# Mutating a minibinder against an anti-sigma factor antagonist

The starting design is a 69-residue minibinder that lays its second and third helices, and the loop between them, against an anti-sigma factor antagonist from Hyphomicrobiales. The structures, and every judgment of a mutation's effect on binding, are computed rather than measured.

Target sequence: MITITDTTEGNATVVHPIGKMDTLTAKTFEAHLKKHIDNGQGALLINMAGVDYVSSFGLRSLLIAAKMLAPANRKYVLFALNPQVHDVLRVSGFLKIIKVVASQEEALAEVAPSAPDAN

Starting binder: MYREFIRLRRAFKREIEENSGDPELARRLRILLSLVDSVKVGIDSGKYSDEEIDEVLEMIMGMLEGVIN

On helix 2, the binder's Ile31, Leu32 and Leu35 cover a mostly nonpolar patch formed by target Leu59, Val88, Val91 and Ser92, while binder Ser38 hydrogen-bonds to target Thr23 and Ser56. From the loop, Tyr48 rests against target Thr23, Lys27 and Phe57. On helix 3, Glu52 and Glu55 pair with target Arg60, Val56 sits against target Phe57, and Met59 and Met63 reach target Phe94.

Each variant is compared with its parent, the best design so far.

## What does Ser38→Asn do on helix 2?

The calculation favors it, and it becomes the parent. Serine hydrogen-bonds to target Thr23 and Ser56. Asparagine keeps the bond to the Ser56 backbone, gives up the others, and instead bonds to target Tyr53 and lies against Ser55. Binder Ile53 also comes into contact with target Phe57. The longer amide, which can both donate and accept hydrogen bonds, seems better able to reach this polar target loop.

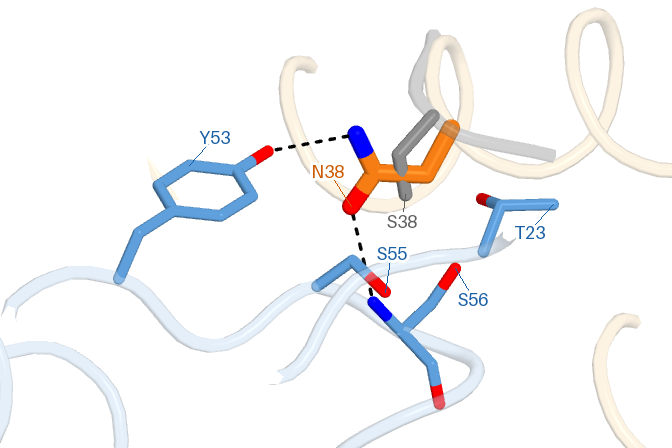
Ser38→Asn beside target Thr23, Tyr53, Ser55 and Ser56, with the old side chain in gray, the new one in orange and target residues in blue. Only one of the repeated predictions is pictured each time, with dashes for its possible hydrogen bonds; the text counts only contacts that most of the models share.

## Does Gly66→Arg matter near the end of helix 3?

The calculation sees little difference, so the parent stays. Glycine has no stable contact with the target, whereas arginine reaches the backbone of target Ser92 with a hydrogen bond. Such a bond at the rim may gain little over bonding to water.

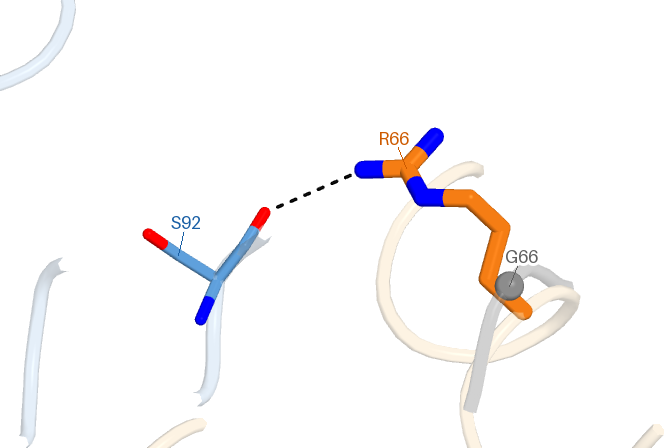
Gly66→Arg with target Ser92.

## How does Met63→Ile fare?

This variant is disfavored. Methionine extends from helix 3 to target Ser92 and Phe94, but isoleucine touches only Ser92. Binder Leu32 also loses target Ser92, and binder Met59 loses Phe94. A shorter, branched side chain apparently cannot fill the space as flexible methionine does.

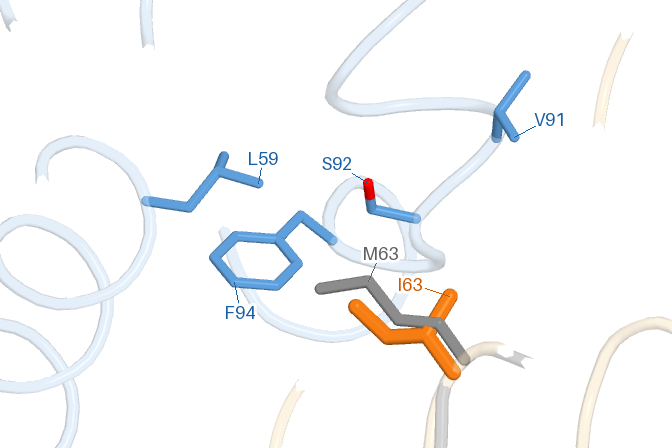
Met63→Ile among target Leu59, Val91, Ser92 and Phe94.

## What happens with Leu32→Val?

The calculation favors the parent. Leucine on helix 2 lies against target Val91 and Ser92, while valine, one carbon smaller, only grazes Val91. Binder Met63 loses target Phe94 too, suggesting that positions 32 and 63 support each other's packing.

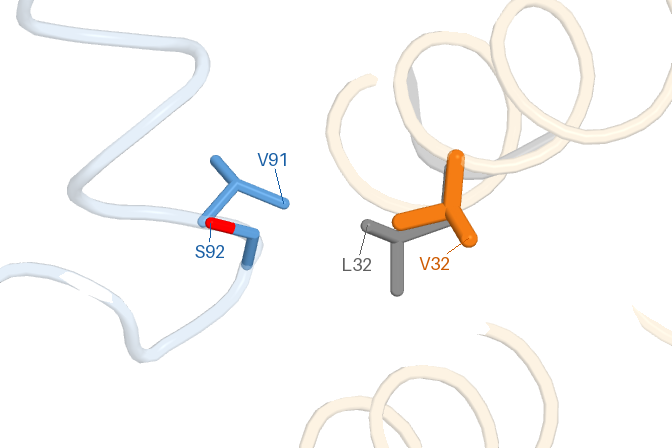
Leu32→Val opposite target Val91 and Ser92.

## What comes of Tyr48→Phe + Glu55→Ala?

The pair is disfavored. Phenylalanine preserves the loop's ring contacts but lacks the hydroxyl that bonds to the backbone of target Thr23. On helix 3, alanine cannot replace the salt bridge to target Arg60. Binder Glu52 loses its bridge to that arginine as well, and binder Lys47 leaves target Leu24. Either mutation, or both, could be responsible.

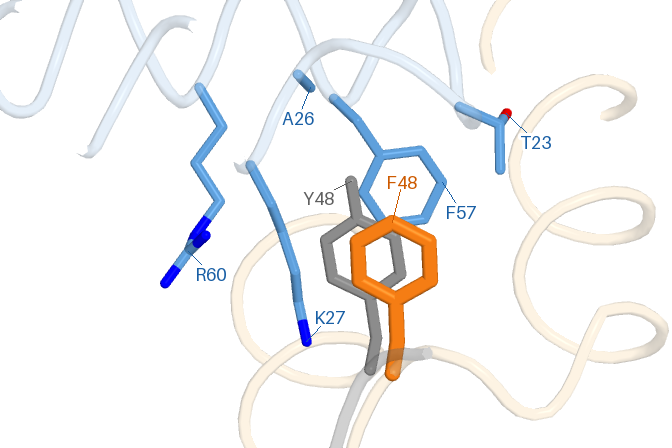
The Tyr48→Phe site with target Thr23, Lys27, Phe57 and Arg60.

## What does a ring do in Leu35→Phe?

The calculation disfavors it. Both residues contact target Ser56 and Leu59 from helix 2, and phenylalanine adds Val88. One turn away, however, binder Asn38 rearranges, trading its bonds to target Tyr53 and the Ser56 backbone for others to Thr23, Ser55 and Ser56. That disturbance may cost more than the extra packing returns.

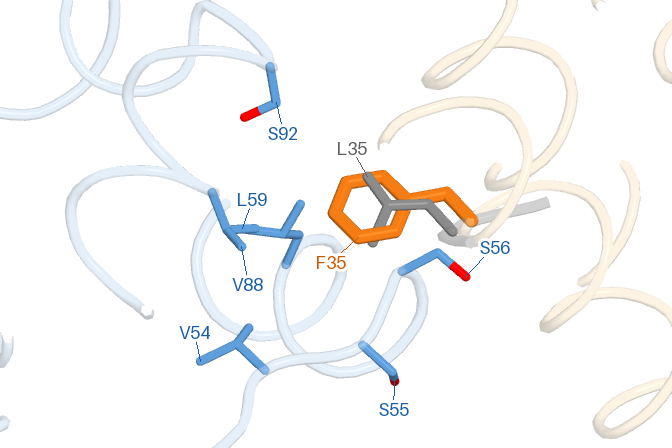
Leu35→Phe near target Ser55, Ser56, Leu59 and Val88.

## How does the interface take Val41→His + Tyr48→Asp?

This combination is strongly disfavored. In the parent, Val41 on helix 2 touches target Thr23, and Tyr48 spans Thr23, Lys27 and Phe57. The variant cannot be placed reliably on the target, so its contacts are unknown. Replacing two packing residues with polar ones plausibly undermines this end of the interface.

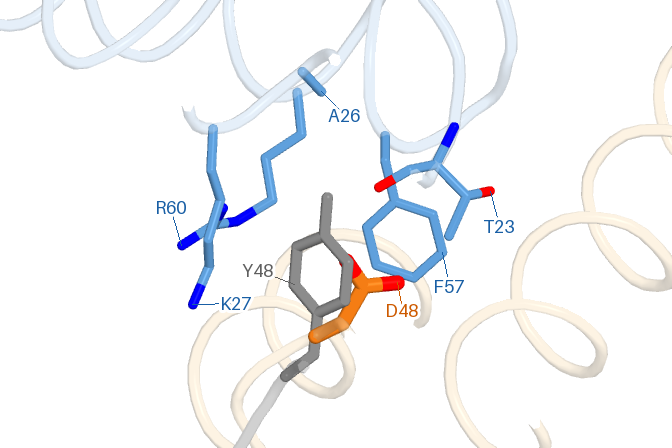
Tyr48→Asp, overlaid on the parent's pose, with target Thr23, Lys27, Phe57 and Arg60.

## What about Glu55→Thr?

Threonine is disfavored here. Glutamate forms a salt bridge from helix 3 to target Arg60, and the short, neutral replacement makes no lasting target contact. With no other contact changing, the lost charge pair is the likely cause.

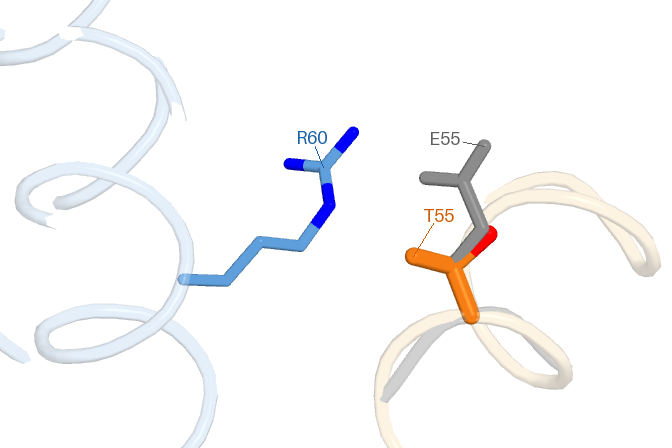
Glu55→Thr with target Arg60.

## Where does Gly42→Ala + Lys47→Ala lead?

The double mutation is favored and joins Asn38 in the parent. On helix 2, Gly42 only brushes target Thr23 and Phe57, whereas alanine sets its methyl group against the Phe57 ring. In the loop, Ala47 largely withdraws from target Leu24 and Lys27, which Lys47 contacts. Binder Asn38 gains a backbone bond to target Thr23, while binder Ile53 and Val56 lose target Phe57 and Ser56, respectively.

Ala42 may fill a small gap and steady the helix, and removing Lys47 may ease repulsion from target Lys27. Neither is tested alone, so the credit cannot be divided.

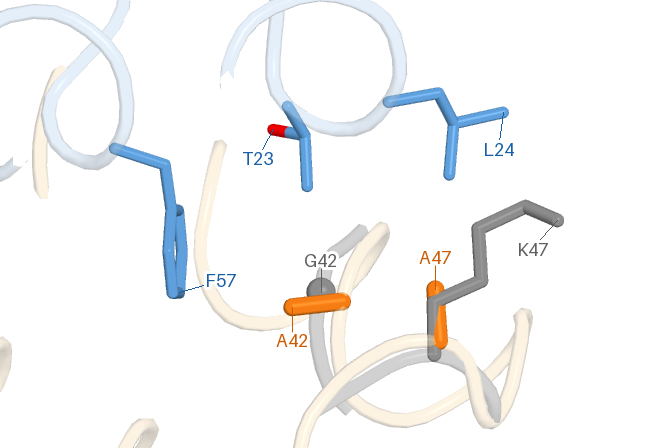
Gly42→Ala and Lys47→Ala with target Thr23, Leu24 and Phe57.

## How does Met63→Ile fare in this parent?

Again the calculation disfavors it. Isoleucine keeps target Ser92 and loses Phe94, while binder Ile31 and Leu32 lose target Val91 and Ser92, respectively. The same result in two backgrounds strengthens the inference that methionine's reach matters.

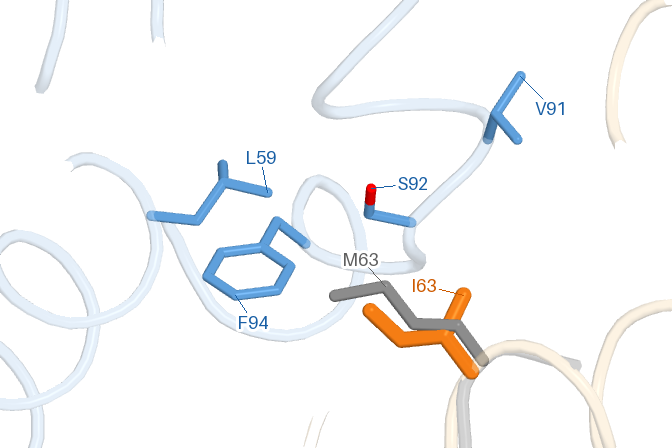
Met63→Ile in the updated parent, with target Leu59, Val91, Ser92 and Phe94.

## Does Ser20→Ala make a difference?

The result is essentially neutral, and the mutation is not kept. Neither residue at this loop position holds a contact with the target. A salt bridge appears between binder Glu24 and target Arg90, but brings no evident benefit.

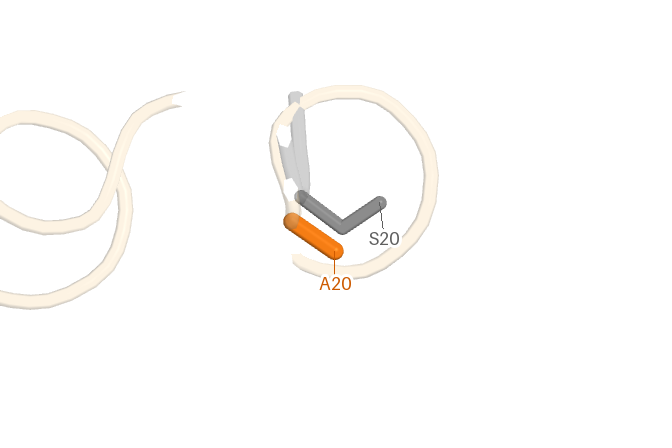
Ser20→Ala, with no target residue near enough to draw.

## What follows from Val56→Gln?

The calculation strongly disfavors it. Valine on helix 3 nestles against target Phe57 and Arg60. Glutamine retains both and adds packing and a hydrogen bond at target Ser56. Around it, though, binder Asn38 loses its bond to target Thr23, Glu55 its bridge to Arg60, and Met59 its contact with Ser56. The longer side chain probably crowds its neighbors out of position.

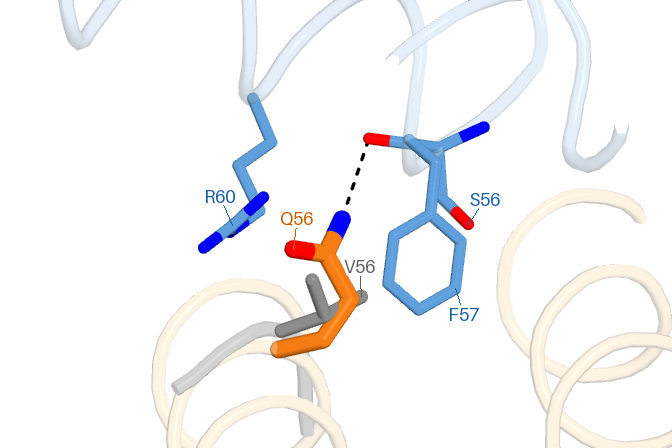
Val56→Gln against target Ser56, Phe57 and Arg60.

## And Tyr48→Phe + Val56→Tyr?

This variant is also disfavored by a wide margin. Phe48 keeps its packing but loses the bond to target Thr23. Tyr56 keeps valine's contacts and adds packing and hydrogen bonds at target Ser56, yet binder Asn38, Glu52 and Met59 each lose an interaction. The pattern fits crowding at position 56, although the missing hydroxyl at 48 may contribute.

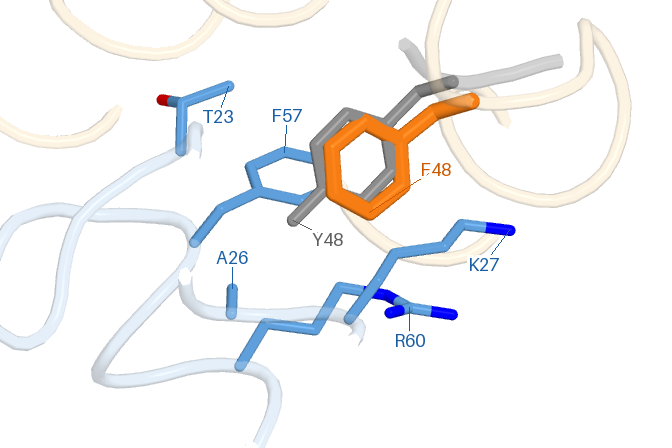
Tyr48→Phe in the double variant, near target Thr23, Lys27, Phe57 and Arg60.

## What does a charge do in Asn38→Asp?

Aspartate is disfavored. Nearly identical in shape, it preserves most of asparagine's contacts but loses a hydrogen bond to the target Ser56 side chain. It also lacks the amide's donor group, and partly burying a negative charge among neutral partners is probably costly.

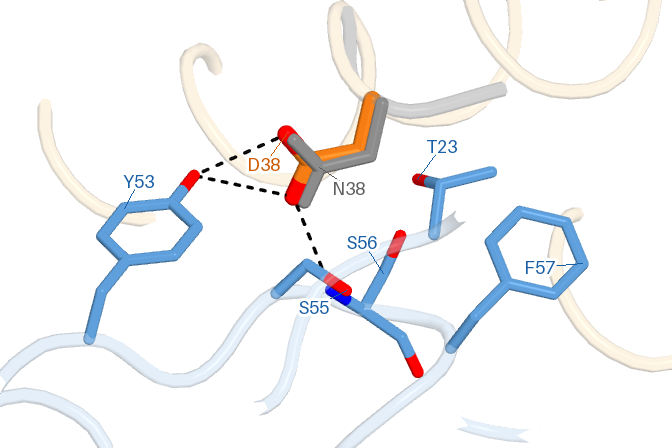
Asn38→Asp with target Thr23, Tyr53, Ser55 and Ser56.

## How does Leu32→Phe compare?

The calculation favors keeping leucine. Phenylalanine touches target Val91 but loses Ser92, and binder Ile31 slips off target Val88. A bridge from binder Glu24 to target Arg90 does not make up the difference. Since smaller valine also loses Ser92, this site seems to select for leucine's shape.

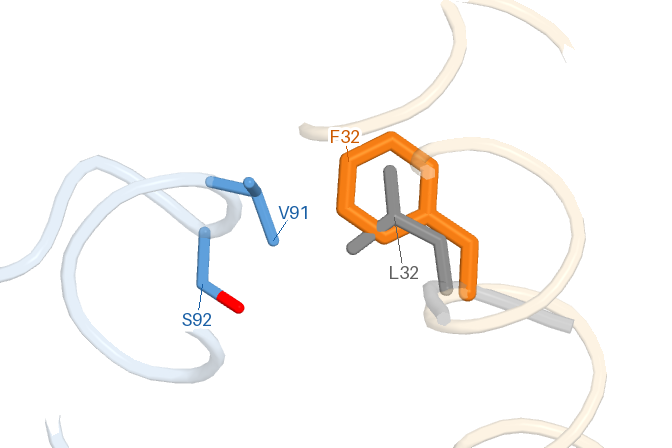
Leu32→Phe beside target Val91 and Ser92.

## What results from Tyr48→Phe + Ile60→Arg?

The pair is heavily disfavored. In the parent, Tyr48 bonds to target Thr23, and Ile60 on helix 3 lightly touches target Ser56. No trustworthy bound arrangement emerges for the variant, so contacts cannot explain the result. A long, charged arginine might disrupt the binder's own helix packing, but its effect is not separated from that of Phe48.

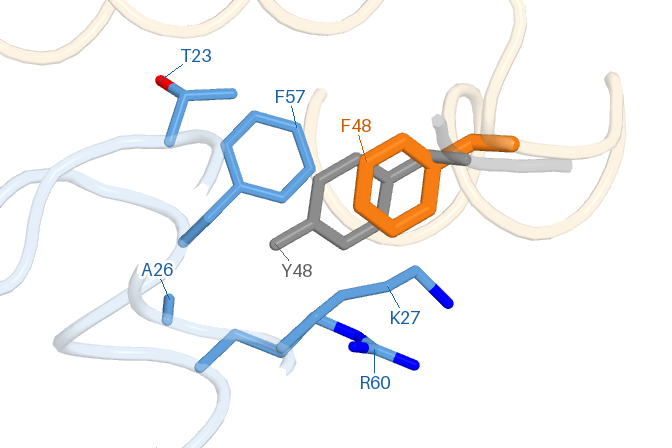
Tyr48→Phe, superimposed on the parent's pose, with target Thr23, Lys27, Phe57 and Arg60.

## Ser38→Asn + Gly42→Ala + Lys47→Ala, and what the target wants

The best design carries these three mutations. The calculation favors it over the start, and its interface is predicted with confidence.

Final binder: MYREFIRLRRAFKREIEENSGDPELARRLRILLSLVDNVKVAIDSGAYSDEEIDEVLEMIMGMLEGVIN

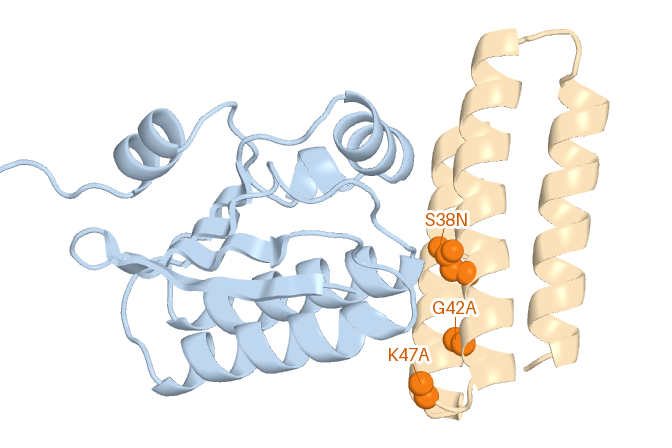
The final complex, with the target in pale blue, the binder in pale orange and the mutated side chains as orange spheres.

The predictions favor closely fitted nonpolar side chains over the target patch around Leu59, Val91 and Phe94: leucines at binder positions 32 and 35, and methionine at 63. Facing target Tyr53 and Ser56, they favor a neutral amide at 38. Around target Phe57, they favor compact valine at 56 and alanine at 42, the latter tested only together with Ala47. Glutamate at 55 complements target Arg60, alongside binder Glu52. Tyr48 looks worth keeping, since every variant replacing it is disfavored, though each carries a second mutation.

The predictions argue against extra bulk at 32, 35 and 56, shorter side chains at 32, 55 and 63, and a negative charge at 38. Added polar contacts at the rim make little difference, and variants that gain a central contact while unsettling established neighbors tend to fare worse.